# Side-chain replacements in a nanobody against an ArnR1-like winged helix-turn-helix protein

The surface covered by this nanobody combines β-strands bearing exposed hydrophobic side chains with more polar helices and loops around them. It belongs to an ArnR1-like winged helix-turn-helix domain-containing protein from the TACK group of archaea. All structures and effects on binding described here are computed rather than measured, and may be mistaken.

Target sequence: MTSKMSSSKPDLYVVARIIKSLKEKNNVNKTSLATSTGLAYDKLIKYLDWMSKKGFIIFDDNCSVVLTEKGSEAYDELVRWIMKHVGQLKFPRLRAKT

Starting nanobody: EVQLLESGGGEVQPGGSLRLSCAASGFTFSDYAMSWYRQAPGKQREWVSVILLDTNRAYAESVKGRFTISRDNAKNTLYLQMSSLRAEDTAVYYCAKIDVIGGITRSPNVLYWGQGTLVTVKP

Numbering is sequential along each chain and follows no antibody scheme. Residues belong to the binder unless labelled as the target's.

In the starting design, CDR2 lies against target T68, E69 and K70, framework W47 rests on target I58, D60 and V66, and CDR3 reaches target F59 and D61. Each trial is compared with the parent, meaning the best design up to that point.

## 1. N56Q+R106Y+S107Y+P108W

N56 hydrogen-bonds to target T68 and to the backbone of target G55 and K70. S107 contacts target D61, while R106 and P108 graze target F59. Together the replacements are predicted to be harmful. The variant cannot be placed reliably on the target, and no single change can be blamed.

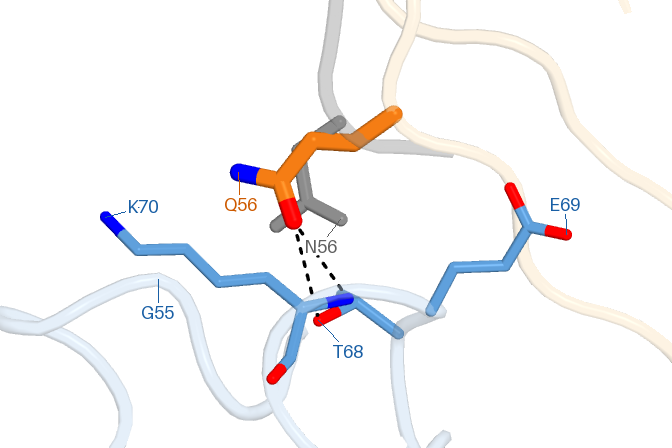
N56Q beside target G55, T68, E69 and K70, with the old side chain in gray, the new one in orange and target residues in blue. Here and below, any dashes link polar atoms that lie close in one sampled model; the description keeps to bonds found in a majority of the models.

## 2. A58M

The methyl group of A58, in CDR2, sits against target I58 and T68. With methionine there, the design is less likely to bind, by the model. No dependable pose emerges, perhaps because the space is too shallow for a long side chain.

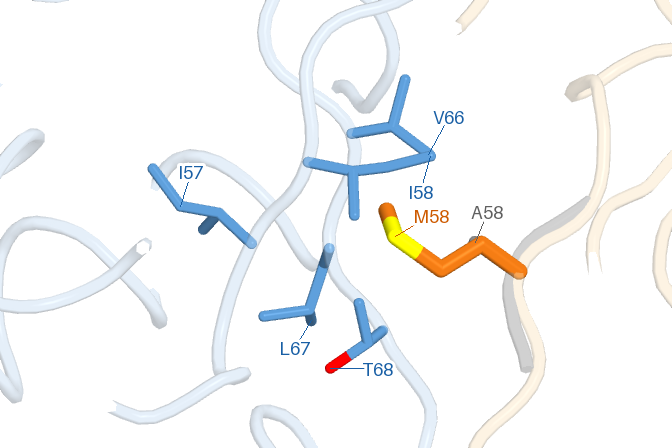
A58M superposed on the parent's pose, with target I57, I58, V66, L67 and T68.

## 3. R106K

R106, in CDR3, only brushes target F59. Lysine is predicted to be harmless but no improvement, so the parent stays. K106 makes the same marginal contact, and framework E61 gains one with target N26. Exchanging two long, positive side chains probably matters little in so loose a setting.

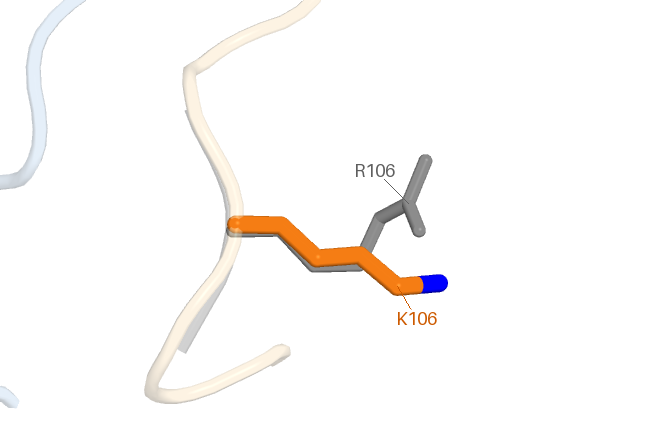
R106K, with no target residue near enough to draw.

## 4. R57Y

R57, in CDR2, engages target E69 through packing, a salt bridge and a hydrogen bond between the two backbones. Tyrosine makes the design less likely to bind, by the model, and leaves its placement uncertain. Loss of the positive charge facing the glutamate is a plausible cause.

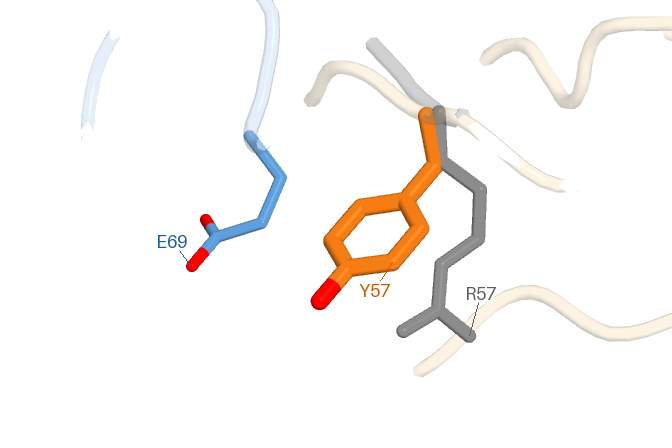
R57Y beside target E69.

## 5. R57E

Glutamate replaces the same arginine, reversing the charge that pairs with target E69. This replacement is predicted to be harmful. There is no trustworthy pose to inspect, but two neighbouring carboxylates would be expected to repel each other.

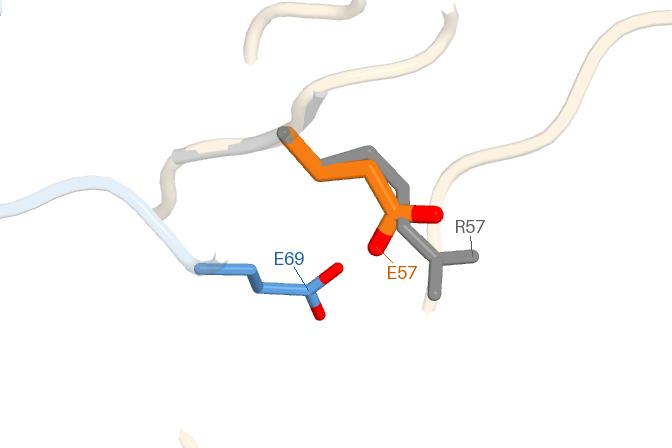
R57E superposed on the parent's pose, with target E69.

## 6. N56D

Aspartate keeps the shape of N56, the CDR2 residue hydrogen-bonded to target G55, T68 and K70. By the model, the variant is less likely to bind, and its contacts are unresolved. The aspartate side chain lacks the amide NH₂ of asparagine, so a bond donated to a target oxygen is probably lost.

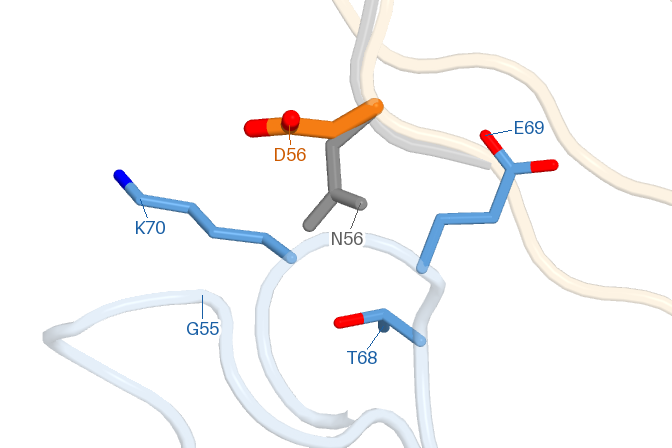
N56D superposed on the parent's pose, with target G55, T68, E69 and K70.

## 7. R57H

Histidine takes the place of R57, the salt-bridge partner of target E69. The predicted effect is harmful, and the complex has no well-defined arrangement. Shorter than arginine and mostly uncharged at neutral pH, histidine presumably cannot sustain the ion pair.

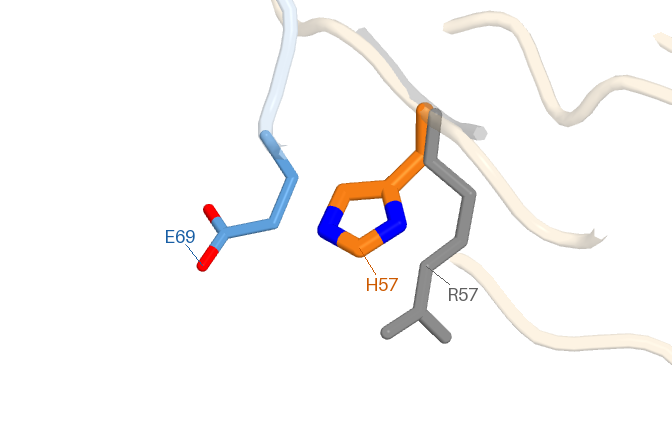
R57H beside target E69.

## 8. T55G

T55 lies in CDR2 and has no stable contact with the target. The glycine variant is more likely to bind, by the model, and becomes the parent. G55 has no stable contact either, so contacts do not explain the gain. Glycine may ease a backbone turn that positions N56 and R57.

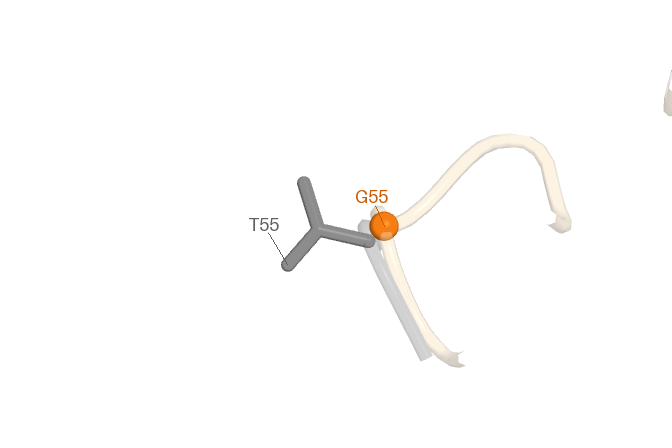
T55G, with no target residue near enough to draw.

## 9. V50K+L52W+A58Q+S107M

V50 and L52 skim target I58, A58 meets target I58 and T68, and S107 now lies loosely along target F59, D60 and D61. The combination is predicted to be very harmful and yields no credible pose. All four side chains grow, so crowding is plausible, particularly given A58M, but their effects cannot be separated.

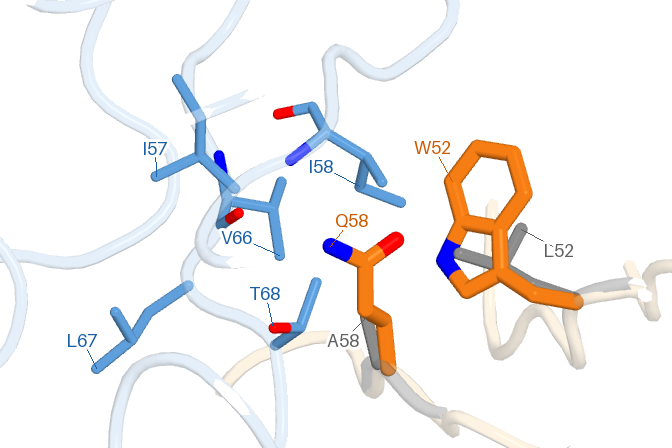
L52W and A58Q superposed on the parent's pose, with target I57, I58, V66, L67 and T68.

## 10. R57Y

Tyrosine is now tested in the parent carrying G55, where R57 still pairs with target E69. The variant is far less likely to bind, by the model. Y57 keeps the backbone bond and packing with target E69 and adds a hydrogen bond to it, while N56 gains one to that residue's backbone. The salt bridge is gone, however, suggesting that neutral hydrogen bonds are a poor substitute for charge here.

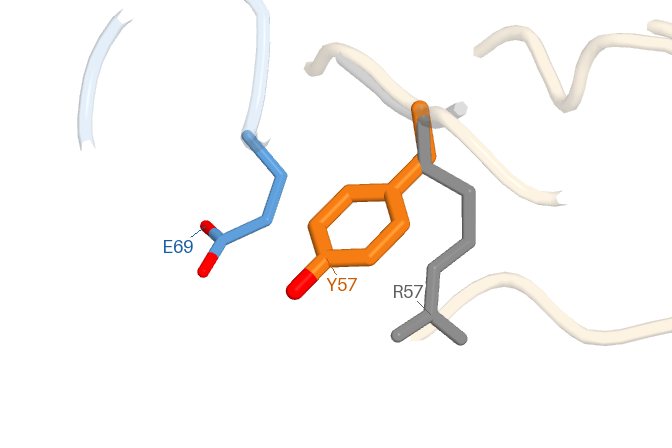
R57Y in the G55 background, beside target E69.

## 11. A58F+Y59H+T105H+R106M

A58 rests against target I58 and T68. Y59 has faint contact with target N26, V66 and E69, as T105 and R106 do with target F59. These replacements are predicted to be strongly harmful. The binder's position is uncertain; an oversized ring at position 58 could be responsible, although this trial does not isolate it.

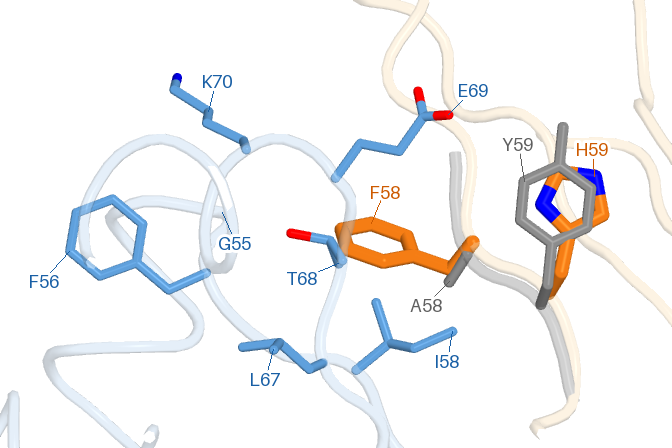
A58F and Y59H superposed on the parent's pose, with target residues including I58, T68 and E69.

## 12. I104G

I104, in CDR3, leans on target S52 in a helix. Removing its side chain is predicted to be helpful, and the replacement is carried forward. The backbone of G104 hydrogen-bonds to target D49 and S52, T105 settles against target L48 and F59, and W47 gains a backbone hydrogen bond to target D61. Glycine seems to let the loop approach the helix more closely.

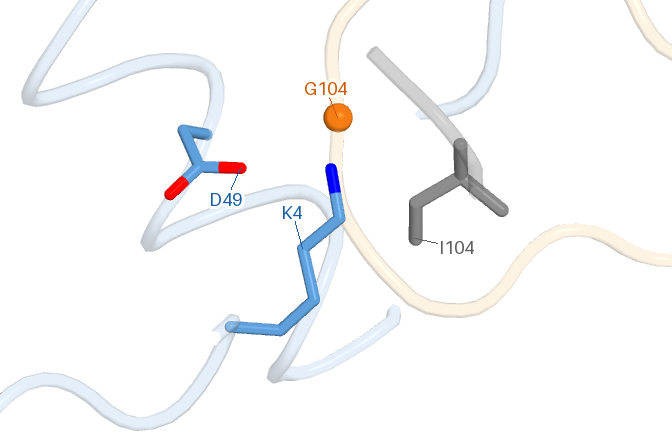
I104G with target K4 and D49, the earlier binder superposed on the new pose.

## 13. N56Q

Glutamine lengthens N56 by one methylene group at the site where it bonds to target G55, T68 and K70. By the model, this alone leaves the design far less likely to bind. No reliable pose is found. Because the amide is retained, its reach appears to matter as well as its chemistry.

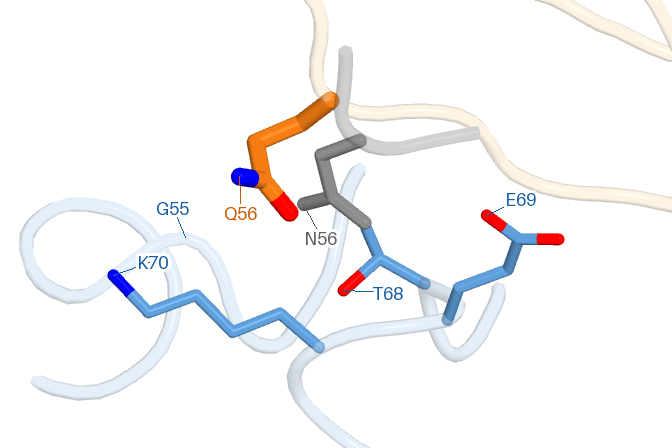
N56Q as a single replacement, beside target G55, T68, E69 and K70.

## 14. N56H+R57G+T105A+S107G

N56 bonds to target G55, T68 and K70, and R57 to target E69. T105 contacts target L48 and F59 and bonds through its backbone to target K30, while S107 bonds to the backbone of target D60. The set is predicted to be very harmful, and the new contacts cannot be assigned. Losing both CDR2 side chains is a likely cause, though the CDR3 changes may contribute.

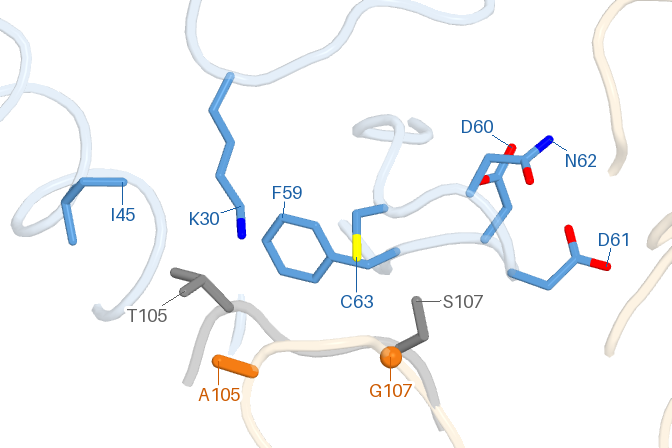
T105A and S107G superposed on the parent's pose, with target residues including K30, F59, D60 and D61.

## 15. G104I+T105V+S107V+P108D

In the parent's CDR3, G104 bonds to target D49 and S52, T105 meets target K30, L48 and F59, S107 bonds to target D60, and P108 grazes target F59. The variant is more likely to bind, by the model, and is the new parent.

V105 and V107 both form backbone-to-backbone hydrogen bonds with target F59, and they contact target I58 and D60, respectively. I104 lies against target S52 and F59, R106 against target F59, and D108 against target D61. Valine favors an extended backbone, so CDR3 may now pair with the target strand as in a β-sheet. The gain belongs to the whole set and does not show that restoring isoleucine helps by itself.

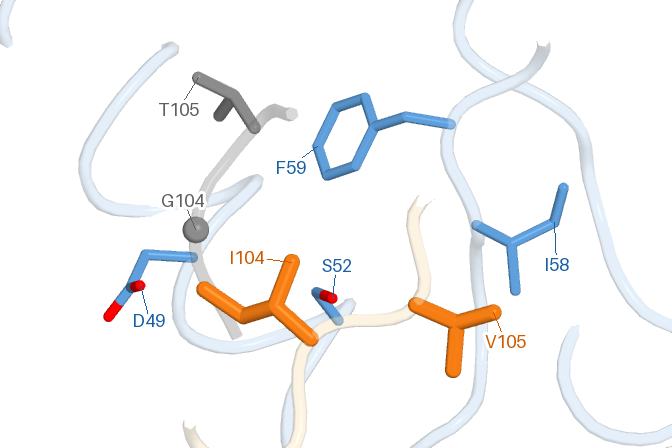
T105V and G104I with target D49, S52, I58 and F59, the earlier binder superposed on the new pose.

## 16. G102I

G102, earlier in CDR3, makes only glancing contact with target K53. Isoleucine here is predicted to be very harmful. I102 finds no steady partner, G103 now pairs with the backbone of target F59, and V105 reaches target D60. R106 loses its contact with target F59, and V107 those with target F59 and D60. The loop appears to have slipped along the target strand.

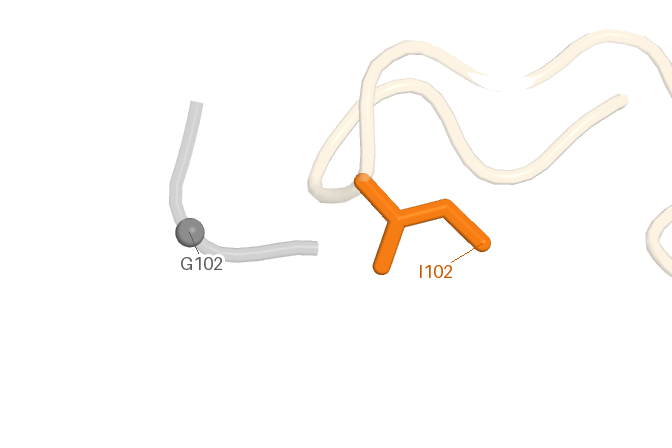
G102I, with the earlier binder superposed on the new pose and no target residue near enough to draw.

## 17. G102F

Phenylalanine replaces the same glycine near target K53. The resulting design is far less likely to bind, by the model. The F102 backbone bonds to target S52 and R106 moves to target D61, but G103 again pairs with target F59 in place of V107. Two different side chains cause a similar shift, suggesting that the parent's alignment depends on glycine's small size or flexibility.

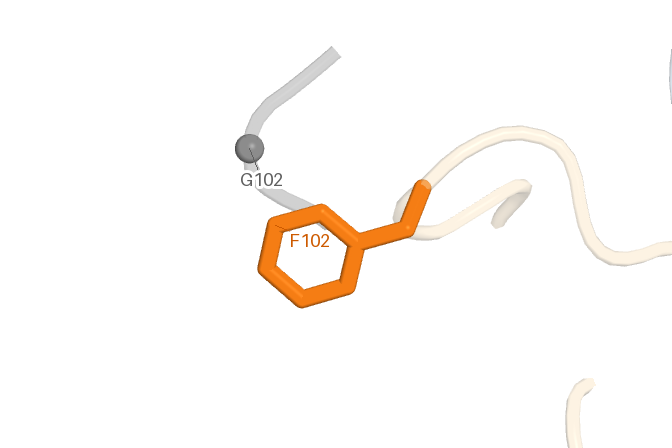
G102F, with the earlier binder superposed on the new pose and no target residue close enough to show.

## 18. V107N

V107 pairs with the backbone of target F59 and rests on target D60. Asparagine is predicted to be harmful. N107 retains both interactions, so the contacts leave the result unexplained. Its weaker preference for a β-strand conformation is one possible reason.

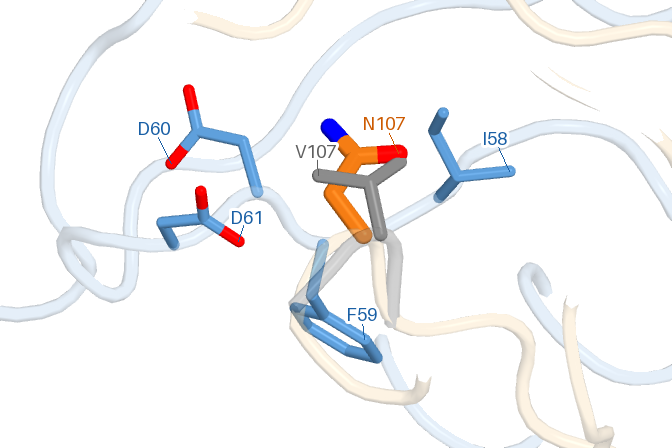
V107N beside target I58, F59, D60 and D61.

## 19. V100Y+I104V+V105L+R106S

V100 has no persistent target contact. I104 touches target S52 and F59, V105 touches target I58 and pairs with target F59, and R106 also lies on target F59. By the model, the variant is less likely to bind.

Y100 and L105 contact target I58, V104 keeps target F59, and L105, S106 and V107 hydrogen-bond to target D61. However, G103 takes over the pairing of V107 with target F59, V107 leaves target D60, and D108 leaves target D61. The new contacts apparently fail to offset the altered alignment, which cannot be traced to one replacement.

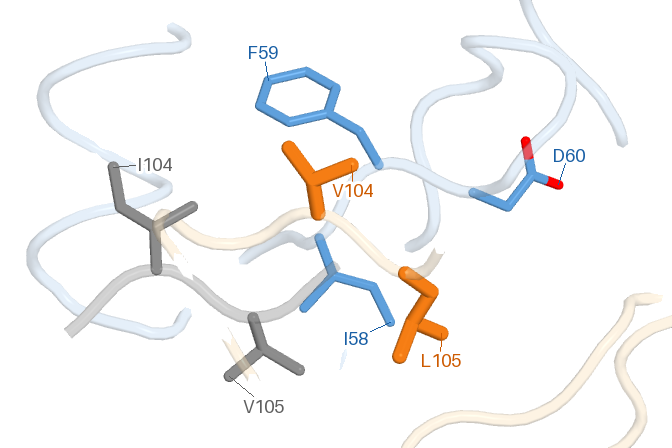
V105L and I104V with target I58, F59 and D60, the earlier binder superposed on the new pose.

## The best design and what the target favors

The best design is that of trial 15, which differs from the start by T55G+T105V+S107V+P108D. It is far more likely to bind than the starting nanobody, by the model, although its interface is predicted with only moderate confidence.

Its sequence: EVQLLESGGGEVQPGGSLRLSCAASGFTFSDYAMSWYRQAPGKQREWVSVILLDGNRAYAESVKGRFTISRDNAKNTLYLQMSSLRAEDTAVYYCAKIDVIGGIVRVDNVLYWGQGTLVTVKP

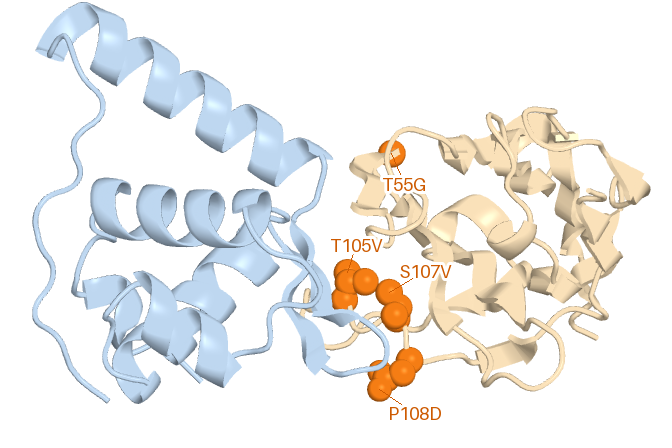
The whole final complex, with the target in pale blue, the binder in pale orange and side chains that differ from the start as orange spheres.

In CDR2, the predictions favor a precise polar fit. Position 56 is best as asparagine, whose amide bonds to target G55, T68 and K70; both a longer amide and an acid fare worse. Position 57 favors arginine, apparently for its charge opposite target E69, and position 58 favors a small side chain against target I58 and T68. Glycine is preferred to threonine at position 55. Framework W47 covers target I58, D60 and V66, although no trial tests its contribution.

In CDR3, the predictions favor an extended segment running alongside target I58 to D61. Valines at positions 105 and 107 pair their backbones with target F59, accompanied by packing from I104, R106 and D108. Of these preferences, only valine over asparagine at 107 is supported by a single replacement. The changes to avoid, by the model, are bulk at positions 58 and 102, an altered amide at 56, loss of the positive charge at 57, and replacements that shift CDR3 along the target strand, even when they add contacts.